Biochemist: What are we starting from?

The target, the Clp protease adaptor ClpS from Saprospiraceae: MSTFSFSSYESEEVLLDETTTIDQQELIVYNDDHNTFEWVINCFVDVLRHTQEQAEQLSYMIHFTGKASVKIGSYIMLKPFKEALTDKGLSVVIS

The antibody Fv, with heavy (HC) and light (LC) chains each numbered sequentially: VH: EVQLVQSGAEVKKPGASVKVSCKASGYISTNDDSHWVRQAPGQGLEWMGRIYIGNGDTNYAQKFQGRVTMTRDTSISTAYMELSRLRSDDTAVYYCARKLIKYWGQGTLVTVSS VL: QSVLTQPPSVSEAPRQRVTISCSGSSSLNGRYTIHWYQQLPGKAPKLLIYYHDLRPAGVSDRFSGSKSGTSASLAISGLQSEDEADYYCAAIPHSISYVVFGGGTKLTVL

The two are predicted to dock like this:
């Protein structure tokens, strides 16, 4: 089982010249002052289907560095995840 | 930047109590624990306990249970550790640490001598 | 409570690599995370590695960590004289309700 960075995977994207649209975006979660460490972990397991270890690692990264990318994909794929995490009180953006 | 500034050095007699303060400045979150760690001269780090800043819940190391009290005052961003019934082997530098022990205070030397 | 065992001292020549071990006793129940601290003489400890192998901003990539089962290691490559310090591992259980420090390892750069 991997205990390394959850977001280190490679996406199969076709990269064209500089004028093409890249559909690989990031779901970024920012640290906040009121969600508990445990709540954030549970949100990642429940919504993103991360393993416990992956959710913990990302929560540590958010805690110590202020933010982390928790999933990569197209806007359409990420939007329901953003909405679900936002409904659970997390600070989430797609970029 | 986050800074933890502790109260100054203390000299105490056996049987007395000491209360060390730890004021946080910069980034301040009540969703955080303040840990207390001491280090006797020439010795390693010894965890004493923690207090959750949000609600004041505490956990103390068994060795200090009954002698240590940790409190906080969120209005001045300050955590406190009080150790009672001091003995000579309580002579140590006392540290506070925040944000899962990322940030450390400068340390407070407490000397217990007759 | 549980004991984390570190060698009392290690030494190595400049520009070489050294590892510092951290072994947990079987009494360390449940899941826990390993963190590493550097303490320069006369200074407060400084976080080097969190969550087994992650480096905070500002920590050189000469420092690396690993964890396998009850064993953890801190590796320091390209040793420099300013690396002479005491190094502590710490175990924090999943509940984050207590912390166990190892006994510390004094590193000498010869």
């Amino acid at each position: 089982m991997s205990t390394f960075s959850f977001s280190s995977y490679e996406s199969e994207e076709v990269l064209l010249d500089e004028t093409t649209t890249i559909d690989q975006q990031e779901l970024i979660v920012y640290n906040d002052d009121h969600n508990t460490f445990e709540w954030v972990i549970n949100c990642f397991v429940d919504v993103l289907r991360h393993t416990q270890e992956q959710a913990e690692q990302l929560s540590y990264m958010i805690h110590f560095t202020g933010k982390a990318s928790v999933k990569i994909g197209s806007y359409i794929m990420l939007k329901p995840f953003k909405e679900a995490l936002t409904d659970k009180g997390l600070s989430v953006v797609i970029s | 930047e986050v800074q933890l500034v502790q109260s100054g050095a203390e000299v105490k007699k056996p049987g007395a109590s000491v209360k060390v303060s730890c004021k946080a400045s910069g980034y301040i979150s009540t969703n955080d624990d303040s840990h207390w760690v001491r280090q006797a001269p020439g010795q390693g780090l010894e965890w004493m306990g923690r207090i959750y800043i949000g609600n004041g819940d505490t956990n103390y190391a068994q060795k200090f249970q009954g002698r240590v009290t940790m409190t906080r005052d969120t209005s001045i961003s300050t955590a406190y550790m009080e150790l009672s019934r001091l003995r000579s082997d309580d002579t140590a530098v006392y540290y506070c640490a925040r944000k899962l022990i990322k940030y450390w205070g400068q340390g407070t030397l407490v000397t217990v001598s007759s | 409570q549980s004991v984390l065992t570190q060698p009392p001292s290690v030494s190595e020549a400049p520009r070489q690599r050294v590892t510092i071990s951290c072994s947990g006793s079987s009494s360390l129940n449940g899941r826990y995370t390993i963190h590493w601290y550097q303490q320069l003489p006369g200074k407060a400890p400084k976080l080097l590695i969190y969550y087994h192998d992650l480096r905070p901003a500002g920590v050189s990539d000469r420092f690396s960590g690993s964890k396998s089962g009850t064993s953890a290691s801190l590796a320091i490559s390209g040793l420099q004289s300013e690396d002479e310090a005491d190094y502590y591992c710490a175990a924090i259980p999943h509940s984050i309700s207590y912390v166990v420090f190892g006994g510390g390892t004094k590193l000498t750069v010869l």

Structural biologist: All structures here are computed, as is every judgment of whether binding rises, falls or holds. The Fv sits mainly on a helical face of ClpS. HC Leu100 nestles among target Phe37, Tyr60, His63 and Phe64, while LC Tyr50 covers Tyr60 and Phe64. LC Arg31, Tyr51 and His94 converge on target Glu56, and HC CDR-H1 reaches the loop around Asp33.

Biochemist: What does the first round, LC Y50W + P93Q, do?

Structural biologist: It is predicted to bind much more weakly. Framework Tyr50 lies against target Tyr60 and Phe64, whereas Pro93 in CDR-L3 has no stable partner. The larger tryptophan may crowd those rings, but the variant cannot be placed reliably, so its contacts are unknown.

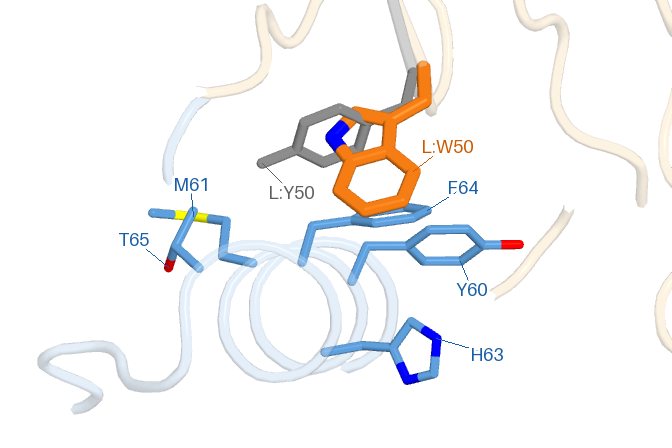
LC Y50W overlaid on the earlier pose near target Tyr60 and Phe64, with the old side chain gray, the new one orange and target residues blue. Only one of the repeated predictions is pictured each time, with dashes for its possible hydrogen bonds; some don't hold up in repeat predictions, and the text doesn't count them.

Biochemist: And HC Y27L + LC Y51W?

Structural biologist: Predicted binding is reduced. HC Tyr27 hydrogen-bonds to target Asp33, and LC Tyr51 to Glu56 and the Glu53 backbone. Both replacements remove a hydroxyl, which could explain the loss, though the new pose is uncertain.

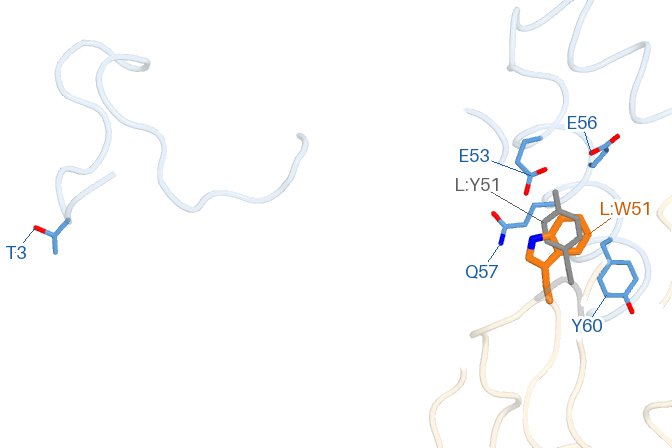
LC Y51W with target Glu53, Glu56, Gln57 and Tyr60.

Biochemist: What about HC L100F with LC Y50W + H94S?

Structural biologist: That is predicted to be strongly deleterious. It alters both HC Leu100 and LC Tyr50 against the target's aromatic patch, and serine is probably too short to keep LC His94's hydrogen bond to Glu56. Without a dependable pose, I cannot separate these effects.

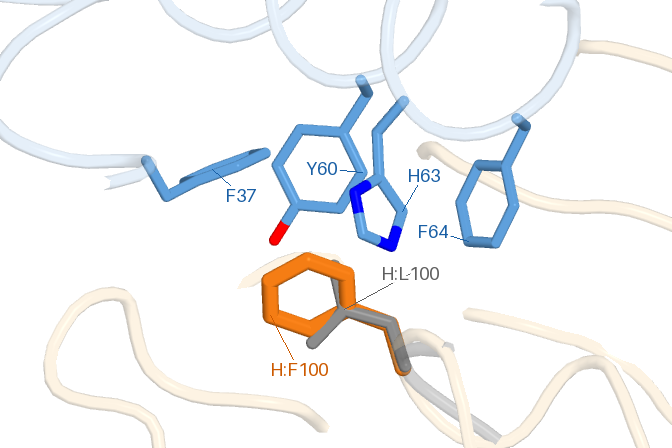
HC L100F overlaid on the earlier pose among target Phe37, Tyr60, His63 and Phe64.

Biochemist: Suppose the pairing is HC L100F + LC Y51D?

Structural biologist: It is predicted to impair binding, again with no trustworthy pose. LC Tyr51 in CDR-L2 rests along target Glu56, Gln57 and Tyr60. Aspartate gives up that ring and would bring negative charge near Glu53 and Glu56, a plausible penalty whatever the phenylalanine does.

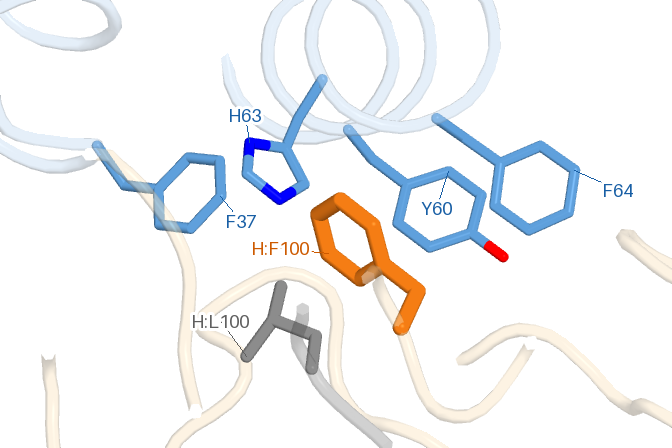
HC L100F beside target Phe37, Tyr60, His63 and Phe64.

Biochemist: How does HC N31S + K102I fare?

Structural biologist: The pair is predicted to bind more weakly. HC Asn31 hydrogen-bonds to the backbone of target Asn35, and HC Lys102 to that of Phe64. Serine has less reach and isoleucine has no polar tip, so either bond might go, but the variant's placement is unresolved.

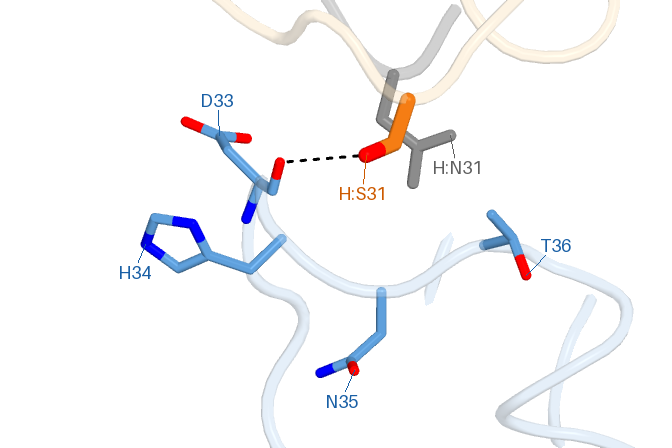
HC N31S by the target loop from Asp33 to Thr36.

Biochemist: And HC S29F + LC Y50H?

Structural biologist: Predicted binding is sharply reduced. HC Ser29 only grazes target Asp33, an unpromising neighbor for phenylalanine. Histidine at LC 50 offers Tyr60 and Phe64 a smaller, more polar ring. No clear pose emerges, but I suspect that this site is particular about tyrosine.

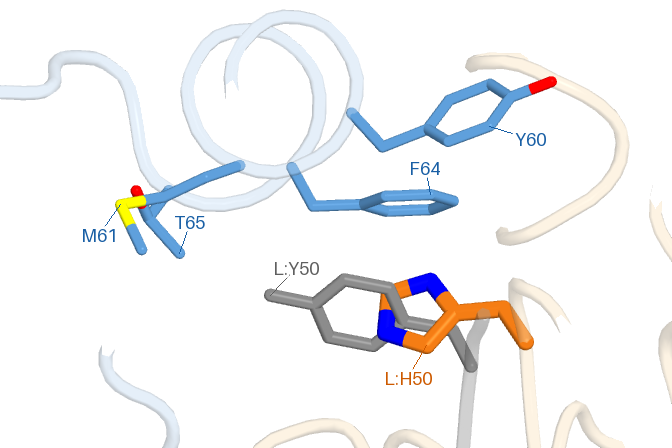
LC Y50H near target Tyr60, Met61 and Phe64.

Biochemist: What happens with HC L100F plus LC D53N + P93M?

Structural biologist: This is predicted to bind more tightly, and becomes the reference. HC Phe100 keeps leucine's partners, target Phe37, Tyr60, His63 and Phe64, and a ring may fit better among rings. LC Asp53 brushes Gln57, but neither Asn53 nor Met93 makes a lasting contact. LC His94 takes over from Ile96 against Phe37. No replacement can be credited alone, though the earlier losses with L100F may well come from its companions.

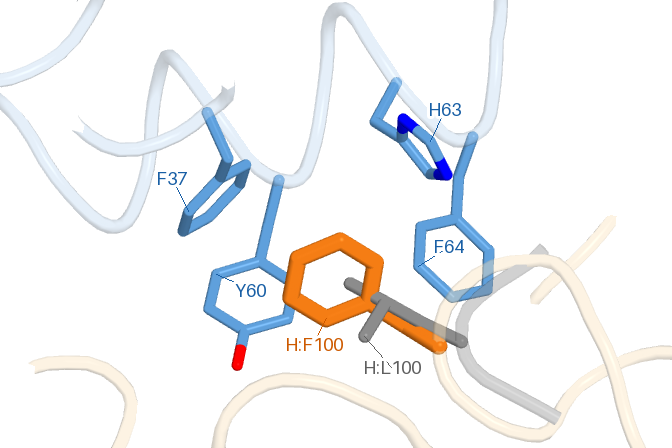
HC L100F with target Phe37, Tyr60, His63 and Phe64.

Biochemist: From there, what of LC T33F + Y50Q?

Structural biologist: It is predicted to impair binding severely. Phenylalanine cannot supply LC Thr33's hydrogen bond to target Tyr60, and glutamine removes the ring covering Tyr60 and Phe64. The pose is too uncertain to confirm it, but Tyr60 probably loses support from both positions.

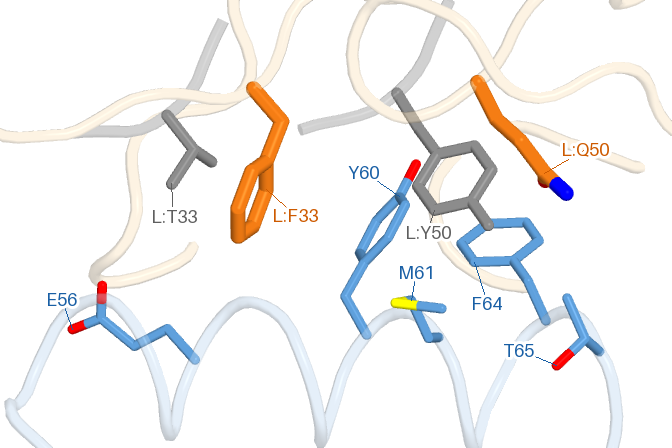
LC Y50Q + T33F around target Glu56, Tyr60 and Phe64.

Biochemist: And HC S29H + LC T33F?

Structural biologist: Those are predicted to be deleterious. HC His29 adds a hydrogen bond to target Asp33, which serine simply leans on. LC Phe33 touches Tyr60 but forfeits threonine's hydrogen bond, perhaps the costlier change. The drop is smaller than in the previous round, hinting that Y50Q does additional harm there.

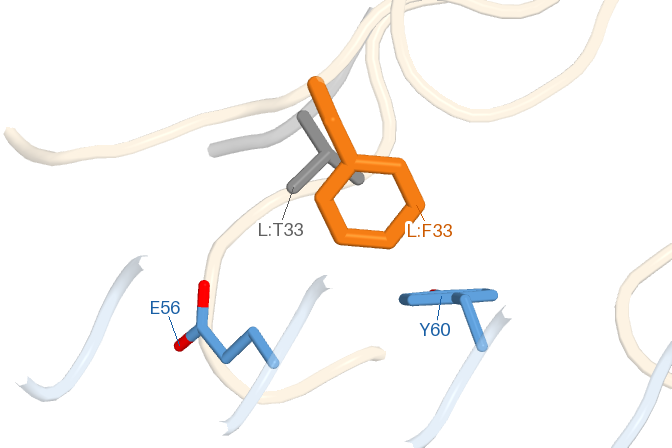
LC T33F next to target Glu56 and Tyr60.

Biochemist: What about LC T33S + I92F?

Structural biologist: Predicted binding is improved, so both carry forward. LC Ser33 retains the hydrogen bond to target Tyr60 and also settles against it; shedding a methyl may allow a closer fit. LC Phe92, like isoleucine, only skims Tyr60. LC Tyr51 also regains its hydrogen bond to Glu56. Either replacement could be responsible.

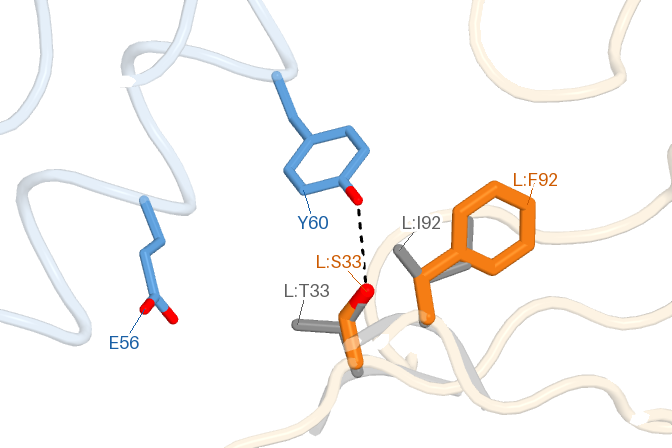
LC T33S + I92F with target Glu56 and Tyr60.

Biochemist: How about HC Y27F + LC L54F?

Structural biologist: The variant is predicted to bind more weakly. HC Tyr27 by now only flanks target Asp33, and phenylalanine loses even that. In CDR-L2, LC Phe54 keeps leucine's contact with Met61 and adds Gln57. The contacts offer no clear explanation.

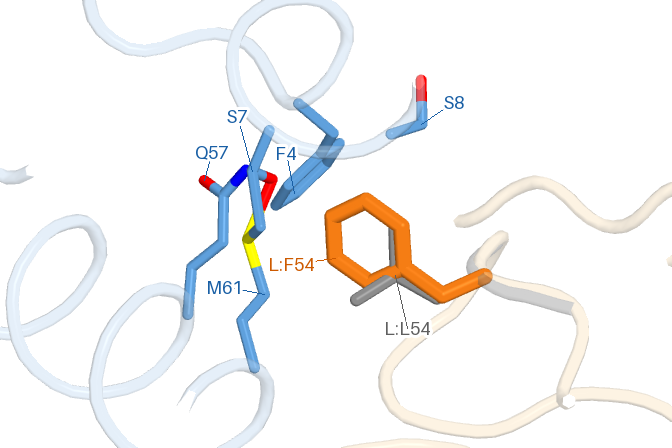
LC L54F near target Gln57 and Met61, with the old binder overlaid on the new pose.

Biochemist: And HC Y52V + F100Y + K102L?

Structural biologist: Together they are predicted to impair binding. HC Val52 loses tyrosine's faint contact with target Thr36, while Leu102 meets Phe64 as lysine does. HC Tyr100 lets go of Tyr60, and LC His94 leaves Phe37. Although LC Tyr50 gains Met61 and LC Phe92 gains Tyr60, the added hydroxyl may sit poorly in the aromatic patch.

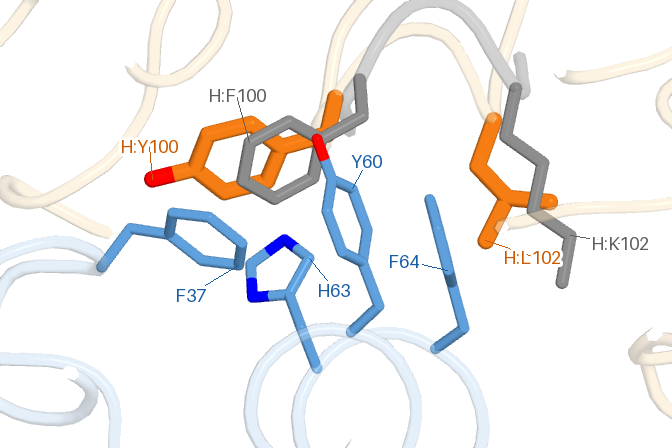
HC F100Y + K102L among target Phe37, Tyr60, His63 and Phe64.

Biochemist: What does LC L54N + F92L + M93Q give?

Structural biologist: Predicted binding is reduced. LC Asn54 trades leucine's contact with target Met61 for a hydrogen bond to Gln57, and LC Tyr50 picks up Met61. LC position 92 stays marginal to Tyr60, and 93 stays unengaged. An exposed hydrogen bond competes with water, so it may not repay the lost hydrophobic contact.

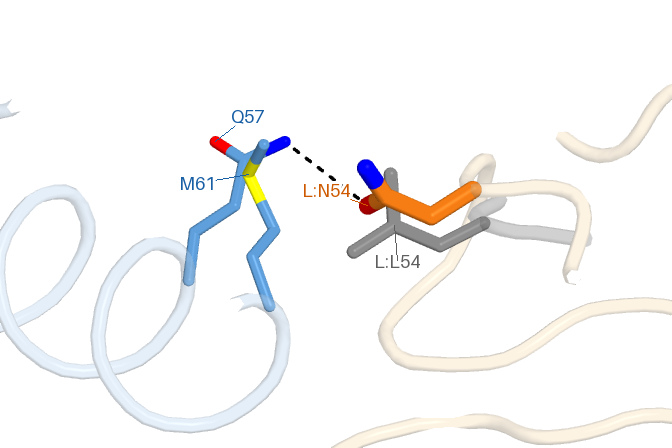
LC L54N with target Gln57 and Met61.

Biochemist: And HC S29H + F100Y with LC L54T?

Structural biologist: That is predicted to be highly deleterious. HC His29 keeps serine's current hydrogen bond to target Asp33 and lies against it, while HC Tyr100 retains phenylalanine's partners. LC Thr54 swaps Met61 for a bond to Gln57, with LC Tyr50 again reaching Met61. Burying a hydroxyl and losing leucine could both hurt, but the contacts do not account for so large a drop.

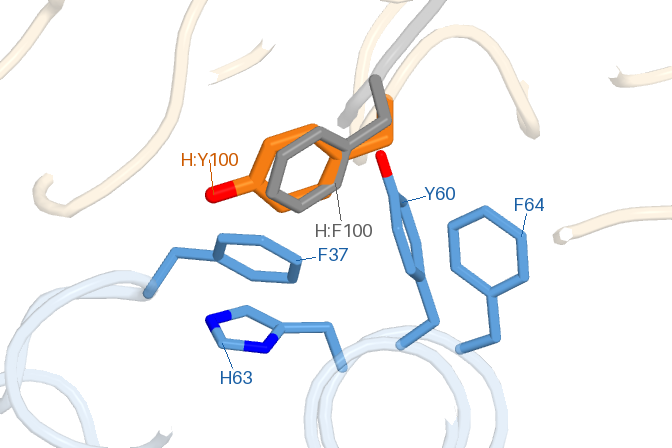
HC F100Y beside target Phe37, Tyr60, His63 and Phe64.

Biochemist: What about LC S33P + H94G?

Structural biologist: It is predicted to bind far more weakly. LC Pro33 still touches target Tyr60 but cannot make serine's hydrogen bond. LC Gly94 abandons histidine's contacts with Phe37 and Tyr60, and LC Arg31 slips off Gln52. Proline and glycine could also reshape their loops.

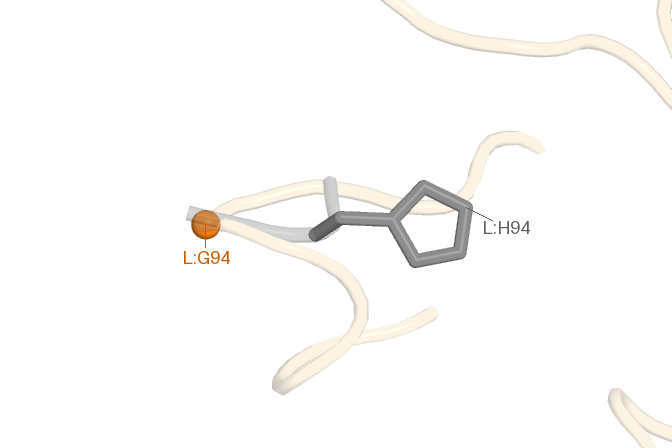
LC H94G, with the old binder overlaid on the new pose and no target residue close enough to draw.

Biochemist: And HC K102E + LC F92Y?

Structural biologist: The pair is predicted to improve binding and becomes the reference. HC Glu102 keeps lysine's contact with target Phe64 and also lies against His63, forming a hydrogen bond; a carboxylate is a natural partner for histidine. LC Tyr92 remains at the fringe of Tyr60, and HC Asn31 gains a bond to the Asp33 backbone. Glutamate is the likelier contributor, though it is not isolated.

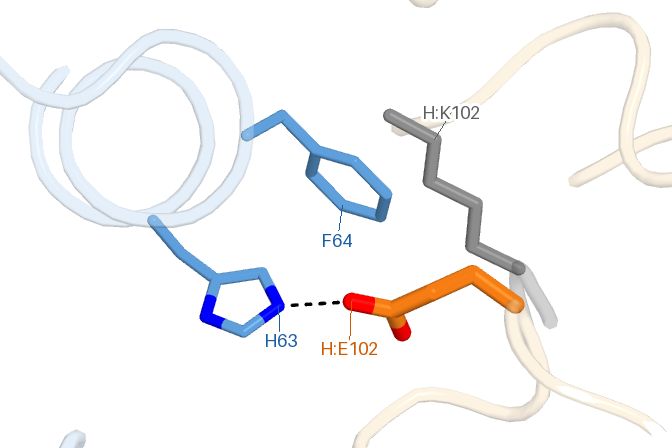
HC K102E with target His63 and Phe64.

Biochemist: Which design comes out best overall?

Structural biologist: That one, carrying HC L100F + K102E and LC T33S + D53N + I92Y + P93M. It is predicted to bind much more tightly than the start, with a confidently modelled interface.

Its sequences: VH: EVQLVQSGAEVKKPGASVKVSCKASGYISTNDDSHWVRQAPGQGLEWMGRIYIGNGDTNYAQKFQGRVTMTRDTSISTAYMELSRLRSDDTAVYYCARKFIEYWGQGTLVTVSS VL: QSVLTQPPSVSEAPRQRVTISCSGSSSLNGRYSIHWYQQLPGKAPKLLIYYHNLRPAGVSDRFSGSKSGTSASLAISGLQSEDEADYYCAAYMHSISYVVFGGGTKLTVL

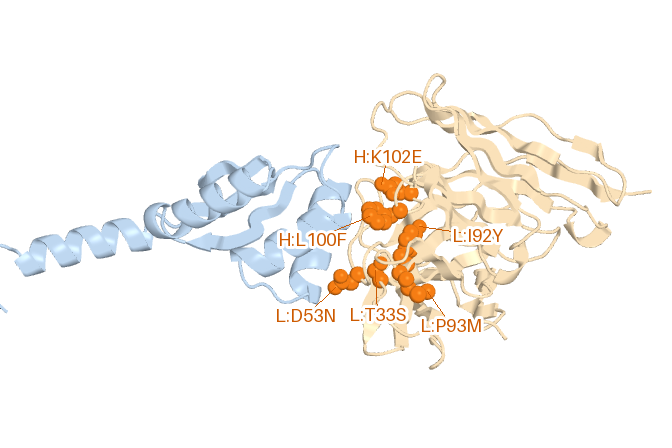
The whole final complex, target pale blue and binder pale orange, with side chains that differ from the start as orange spheres.

Biochemist: So what does this target want from a binder?

Structural biologist: The predictions favor covering its aromatic patch, Phe37, Tyr60, His63 and Phe64, with phenylalanine at HC 100 and tyrosine at LC 50, supported by LC His35, Leu47 and His94. They favor well-matched polar partners around it: a small hydroxyl at LC 33 for target Tyr60, glutamate at HC 102 for His63, LC Arg31 and Tyr51 for Glu56, and HC Asn31 for the backbone of the Asp33 loop.

They argue against replacing LC Tyr50, Tyr51, Leu54 or His94, losing the hydroxyl at LC 33, or adding one at HC 100. Extra contacts alone do not ensure better predicted binding. Since every round combines replacements, each of these preferences remains an inference.